# A nanobody against a YgaB-like protein

The target was a YgaB-like protein from Bacillaceae.

Target sequence: MDLFEHLVNEQLKTMDKLLFLHSEIERCQAIEKQLIELQQEAKLQSIQEEIRQMKRQLKEIQKMFEKQTEEVILSYQNERRHTREPSSTR

Starting nanobody, numbered sequentially along the chain: EVQLVESGGGLVQPGGSLRLSCAASGFNFKRRLVSWVRQAPGKGLEWIGTIVLPGIIFYNPSLKSLVTISRDNSKNTLYLQMNSLRAEDTATYYCAALIRRDVGGGERYAFYWGQGTTVTVSS

Here is the predicted structure of the unmutated complex.
């Protein structure tokens, strides 16, 4: 496995974590909306704290994805794709 | 054959807006990581944003307020909307797709790049 493929695999793992956390936040936000409509203030505070914690985690994982995306692009930038690199794309 | 063709570049005044297109053939955008990347004259590549899955898009934080990425699946086309353009946004803009290839039962990835479209922001 070369460096490019290694970096891509790590990027894709981070993407999976992002998508899972995004869906969990959406689920908790739906619960939050329901609790607001029912005026359940004590339960509302609990779910709002959970959403805040997940959003903080999401920001950290997004930073990792952004860094990994740049690493993938830079690993590719160092290669020549013209006549000397036919095996990589064509 | 995989092909990416960027278009929509040109000369625009500071504060103006521009929409770039990336038309793809030979693969389906829906299942691929597709990115917009730019390169200003004399500088390295700068990542703009990546579309991940249906409508989930990640942006370079420094550019997030200036750009919007979208796609039209019926046309297999990716778009980059840029607003409030500045001279520092002058660059060649590329789309790049990460595509899985099957090789003897193994999985390998390759980046496919378009030729780029040039945007010049000048008064």

All structures and effects on binding described here were computed, not measured.

## CDR2 and its neighboring loops

The first step changed the binder's Phe58 to Gln and Leu98 to His. Phe58 had packed against the target's Leu18, Gln62 and Phe65, and Leu98 against its Val8. The predicted effect was strongly unfavorable for binding. No reliable pose emerged, perhaps because two hydrophobic contacts had turned polar, and the starting design remained the baseline.

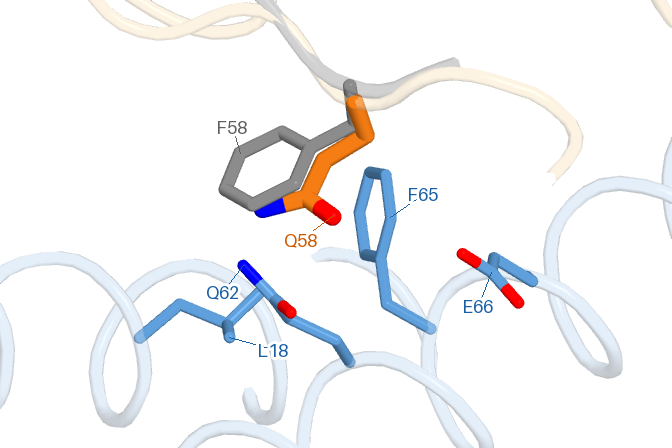
Phe58 (gray) to Gln (orange), overlaid on the earlier pose, with the target's Leu18, Gln62, Phe65 and Glu66 in blue. Dashes in these pictures mark polar contacts in a single prediction; the text goes by what most predictions agree on, which may be fewer bonds.

Changing Leu53 to Tyr replaced a residue that rested on the target's Leu19. This left predicted affinity about the same. The pose shifted, Tyr53 only grazed Leu19, and the binder's Val52 lost contact with it. The ring apparently offered no advantage and was not kept.

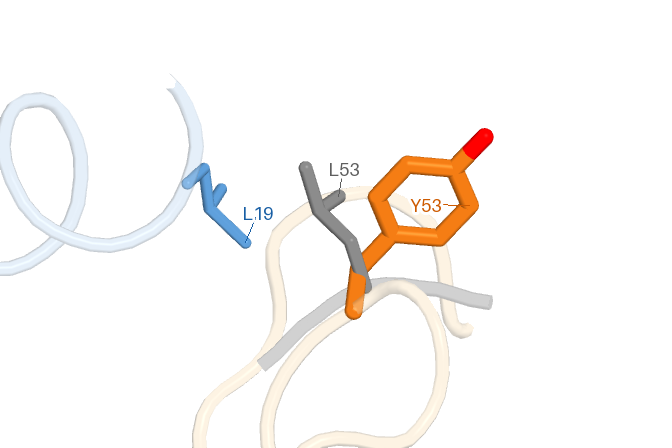
Leu53 to Tyr, beside the target's Leu19.

Next came Thr50 to Gln, at a position that brushed the target's Thr69. Given this edit, binding was expected to diminish. The variant could not be placed reliably, and so faint an original contact did not explain the loss.

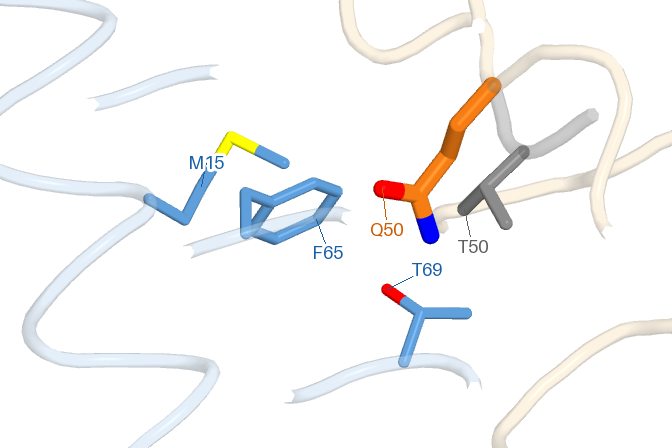
Thr50 to Gln, with the target's Met15, Phe65 and Thr69.

Leu33 to Asp, in CDR1, was paired with Arg108 to Ile, in CDR3. Leu33 had lain against the target's Met15, while Arg108 formed a salt bridge with its Glu5. The variant showed greatly reduced predicted binding and had no dependable pose. A charge beside methionine, the missing ion pair, or both may have been responsible.

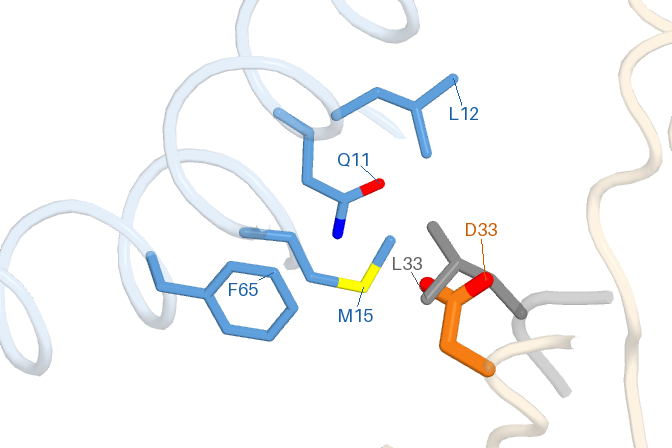
Leu33 to Asp, with the target's Gln11, Leu12, Met15 and Phe65.

Phe58 to Thr and Arg108 to Tyr altered the ring on the target's Leu18, Gln62 and Phe65 and the partner of its Glu5. The computed effect on binding was highly unfavorable, and the pose was uncertain. Threonine was plausibly too small and polar to replace the ring, though this step did not separate the edits.

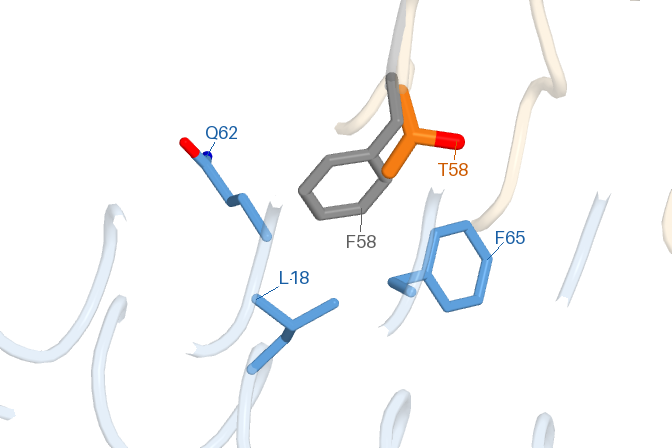
Phe58 to Thr, overlaid on the earlier pose, with the target's Leu18, Gln62 and Phe65.

Tyr109 to Gln replaced a ring that covered the target's Val8 and Leu12. This lowered predicted affinity and left no trustworthy pose. A polar amide probably made a poor partner for those aliphatic side chains.

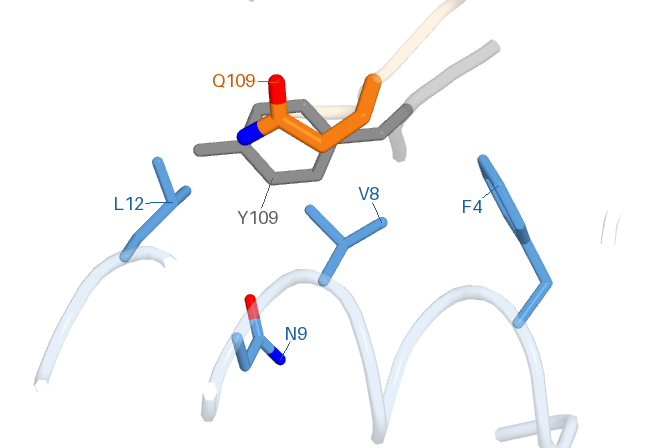
Tyr109 to Gln, with the target's Phe4, Val8, Asn9 and Leu12.

Val52 to Phe came with Tyr59 to Ala. Val52 had contacted the target's Met15 and Leu19, whereas Tyr59 scarcely reached its Glu66. With both edits, weaker binding was expected. No clear pose resulted; crowding by the new ring was one possible cause, and loss of the tyrosine another.

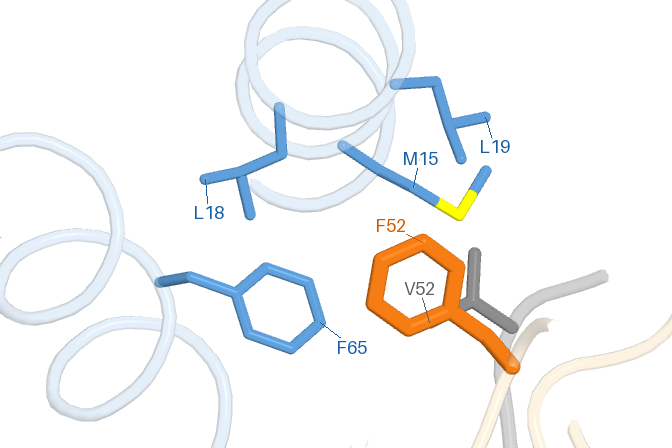
Val52 to Phe, with the target's Met15, Leu18, Leu19 and Phe65.

Phe58 to Leu revisited the patch at the target's Leu18, Gln62 and Phe65, together with Tyr112 to Trp at a position without lasting contact. The variant showed reduced binding in the prediction, with its placement unresolved. Leucine may have covered the patch less well, or tryptophan may have disturbed CDR3. The starting design was still the baseline.

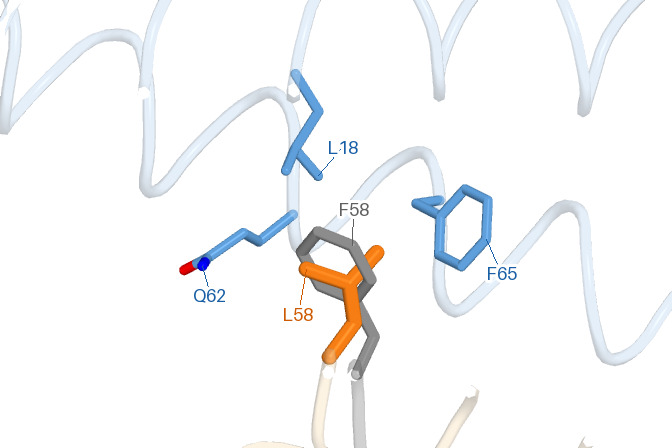
Phe58 to Leu, with the target's Leu18, Gln62 and Phe65.

## The rim and the Phe65 patch

Pro54 to Ile changed a CDR2 residue that had no persistent contact with the target. The predicted effect was favorable for binding, and the edit entered the baseline. Ile54 made no steady contact either, but the pose shifted: framework Leu45 gained a backbone hydrogen bond to the target's Gln77, and Val52 left the target's Leu19. The benefit was presumably indirect, perhaps from lifting proline's constraint on the loop.

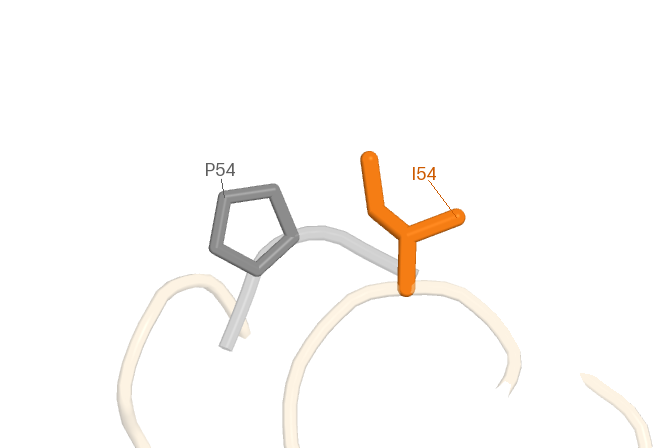
Pro54 to Ile, with no target residue near enough to be drawn.

Phe58 to Met again replaced the ring lying on the target's Leu18, Gln62 and Phe65. This kept modelled affinity roughly unchanged, and Phe58 stayed. Methionine reached the same residues, suggesting that a long, flexible hydrophobic chain could stand in for an aromatic one.

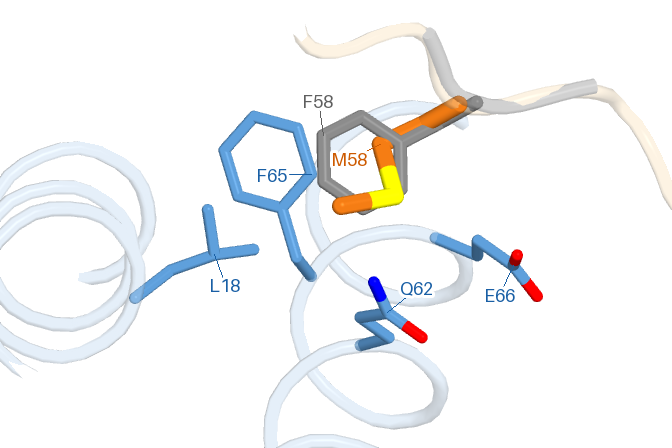
Phe58 to Met, with the target's Leu18, Gln62, Phe65 and Glu66.

Arg108 to Tyr was then made alone; in this baseline the arginine only skimmed the target's Glu5. Binding was expected to be essentially unaltered, and the edit was dropped. Tyrosine touched Glu5 just as lightly. This tolerance pointed to Thr58 as the costly half of the earlier pair, although the baseline had since changed.

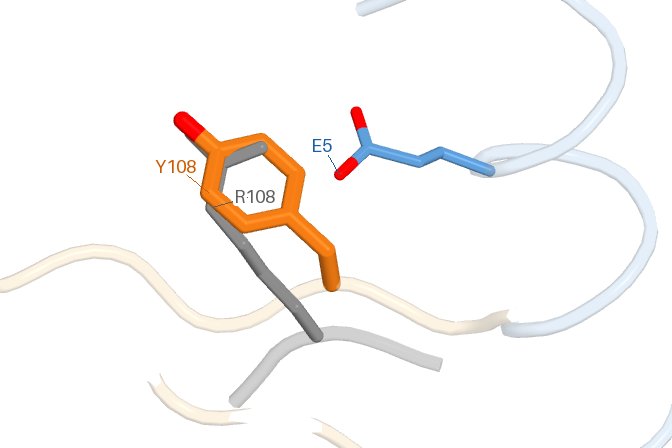
Arg108 to Tyr, beside the target's Glu5.

## Along the target helix from Phe4 to His22

Leu33 to Gln was combined with Ile56 to Leu. Leu33 now lay against the target's Gln11, Met15 and Phe65, and Ile56 against its His22. The variant showed improved predicted binding and became the baseline. Gln33 hydrogen-bonded to Gln11 while retaining Met15, and Leu56 kept His22. Elsewhere, Trp47 reached the target's Glu70, and Phe111 gained a backbone hydrogen bond to the target's Tyr76. The pairing of amides was a plausible contributor, but neither edit was isolated.

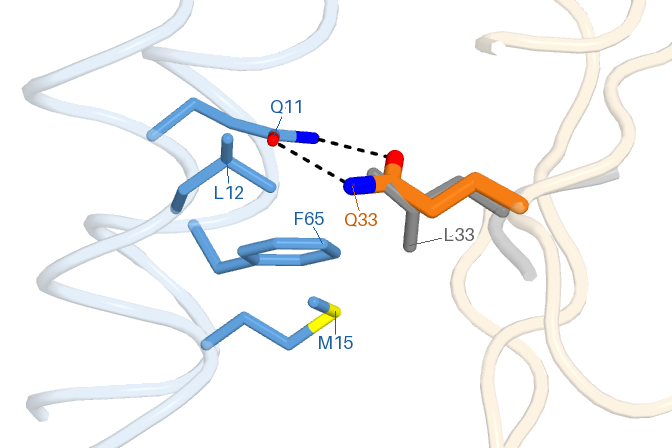
Leu33 to Gln, with the target's Gln11, Leu12, Met15 and Phe65.

Val52 to Ile and Phe111 to Leu followed. Val52 had been touching the target's Met15 and Phe65, and Phe111 its Phe4, Val72, Ile73 and Tyr76. The computed effect on binding was favorable, and both were carried forward. Ile52 kept the same partners, while Leu111 held only Phe4 and Tyr76, without the backbone hydrogen bond. A snugger fit at either site was possible, but the contacts did not explain the gain.

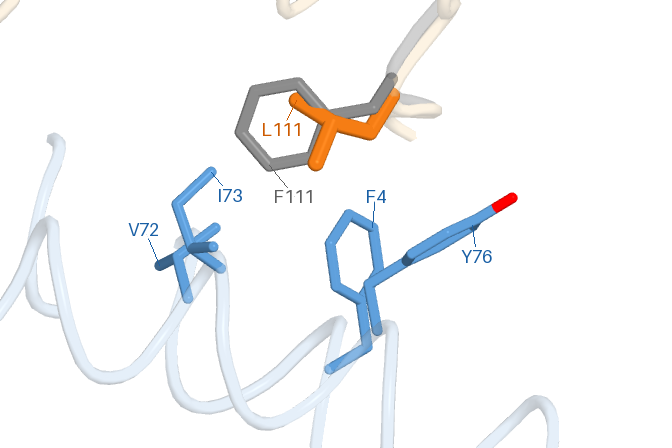
Phe111 to Leu, with the target's Phe4, Val72, Ile73 and Tyr76.

Ile54 to Val was paired with Tyr109 to Pro. Ile54 had by now settled on the target's Leu19, and Tyr109 still covered its Val8 and Leu12. The pair left predicted affinity about level and was not adopted. Val54 hardly reached Leu19, Pro109 met the target's Phe4, Glu5 and Val8, and the binder's Arg100 took up Leu12. Unlike glutamine, proline may have preserved enough nonpolar contact.

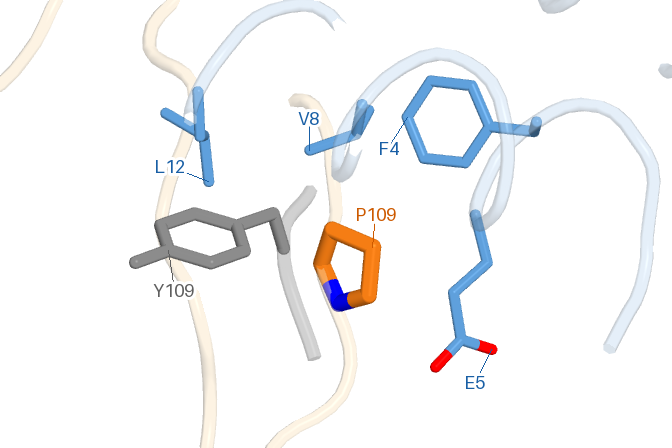
Tyr109 to Pro, with the target's Phe4, Glu5, Val8 and Leu12.

Leu53 to Val and Ile54 to Leu reshaped two neighbors resting on the target's Leu19. Given these edits, binding was expected to improve, and both joined the baseline. Val53 stayed against Leu19, while Leu54 only brushed it. The contacts gave no clear reason for the gain.

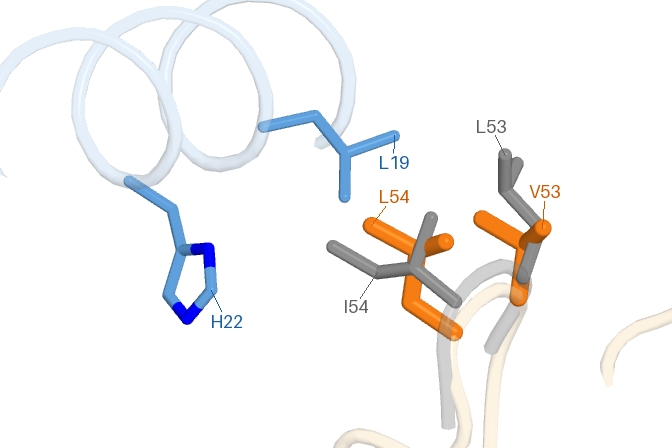
Leu53 to Val and Ile54 to Leu, with the target's Leu19 and His22.

Gln33 to Leu accompanied Tyr109 to Pro. Gln33 had engaged the target's Gln11 and Met15, and Tyr109 its Val8 and Leu12. The variant showed reduced modelled binding and was set aside. In a shifted pose, Leu33 met the target's Phe65 and Pro109 its Phe4, Glu5 and Val8; Leu54 reached its Leu19, and Arg100 hydrogen-bonded to its Asn9. Since Pro109 had been tolerated in another pairing, losing the bond to Gln11 seemed the likelier cause.

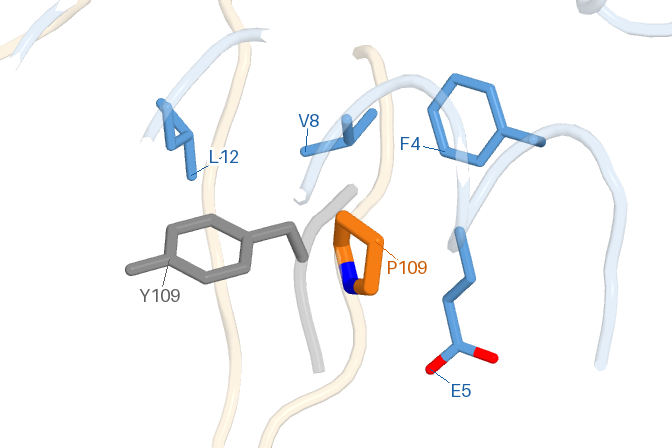
Tyr109 to Pro, near the target's Phe4, Glu5, Val8 and Leu12.

Gln33 to Ser and Ile52 to Val shortened two residues touching the target's Met15, the first also bonded to its Gln11 and the second lying on its Phe65. The predicted effect was strongly unfavorable for binding, so the baseline stood. The pose moved, bringing Leu54 onto the target's Leu19. Val52 kept both partners, but Ser33 lost Gln11 and barely reached Met15. Serine was probably too short, though trimming position 52 may have added to the loss.

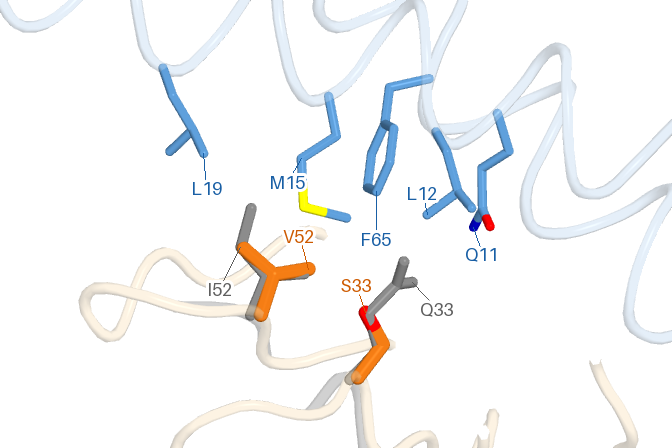
Gln33 to Ser and Ile52 to Val, with the target's Gln11, Leu12, Met15, Leu19 and Phe65.

Ile52 to Leu moved the branch point of a side chain set against the target's Met15 and Phe65. This lowered predicted affinity, and Ile52 was retained. Leu52 touched the same residues, but the pose shifted and Trp113 met the target's Arg80. Since the two side chains are isomers, shape seemed to matter as well as hydrophobicity.

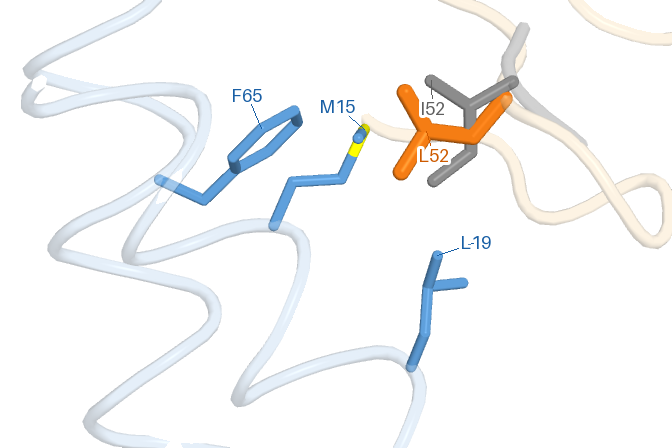
Ile52 to Leu, with the target's Met15, Leu19 and Phe65.

## The whole interface

The best design carried Gln33, Ile52, Val53, Leu54, Leu56 and Leu111. It had a confidently modelled interface and was predicted to bind far better than the starting nanobody.

Final sequence: EVQLVESGGGLVQPGGSLRLSCAASGFNFKRRQVSWVRQAPGKGLEWIGTIIVLGLIFYNPSLKSLVTISRDNSKNTLYLQMNSLRAEDTATYYCAALIRRDVGGGERYALYWGQGTTVTVSS

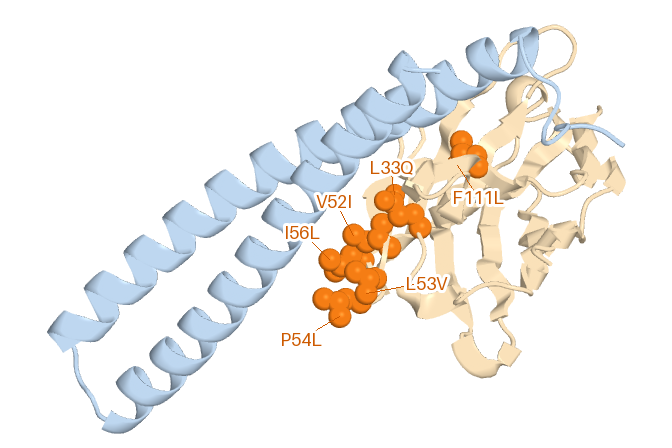
The final complex, with the target pale blue, the binder pale orange and the changed side chains as orange spheres.

The predictions favored a largely hydrophobic binder surface spread across the target's helices. Framework Val37, Leu45, Trp47 and Trp113 lined the target from Glu66 to Gln77, though none was varied. In CDR3, Leu98, Tyr109 and Leu111 covered the target's Phe4, Val8, Leu12 and Tyr76, while in CDR2, aliphatic Val53 and Leu56 met its Leu19 and His22.

Binder position 33 appeared best served by glutamine, able to reach the target's Gln11 while lying on its Met15. Position 52 favored isoleucine, and position 58 a large hydrophobic side chain, phenylalanine or methionine. Arg108 formed a salt bridge with the target's Glu5 in the final design, but had been replaceable by tyrosine earlier.

The predictions argued against glutamine at binder positions 50 and 109 and leucine at 52. Less certainly, because those edits came in pairs, they also disfavored aspartate or serine at 33, an aromatic ring at 52, and polar side chains or leucine at 58.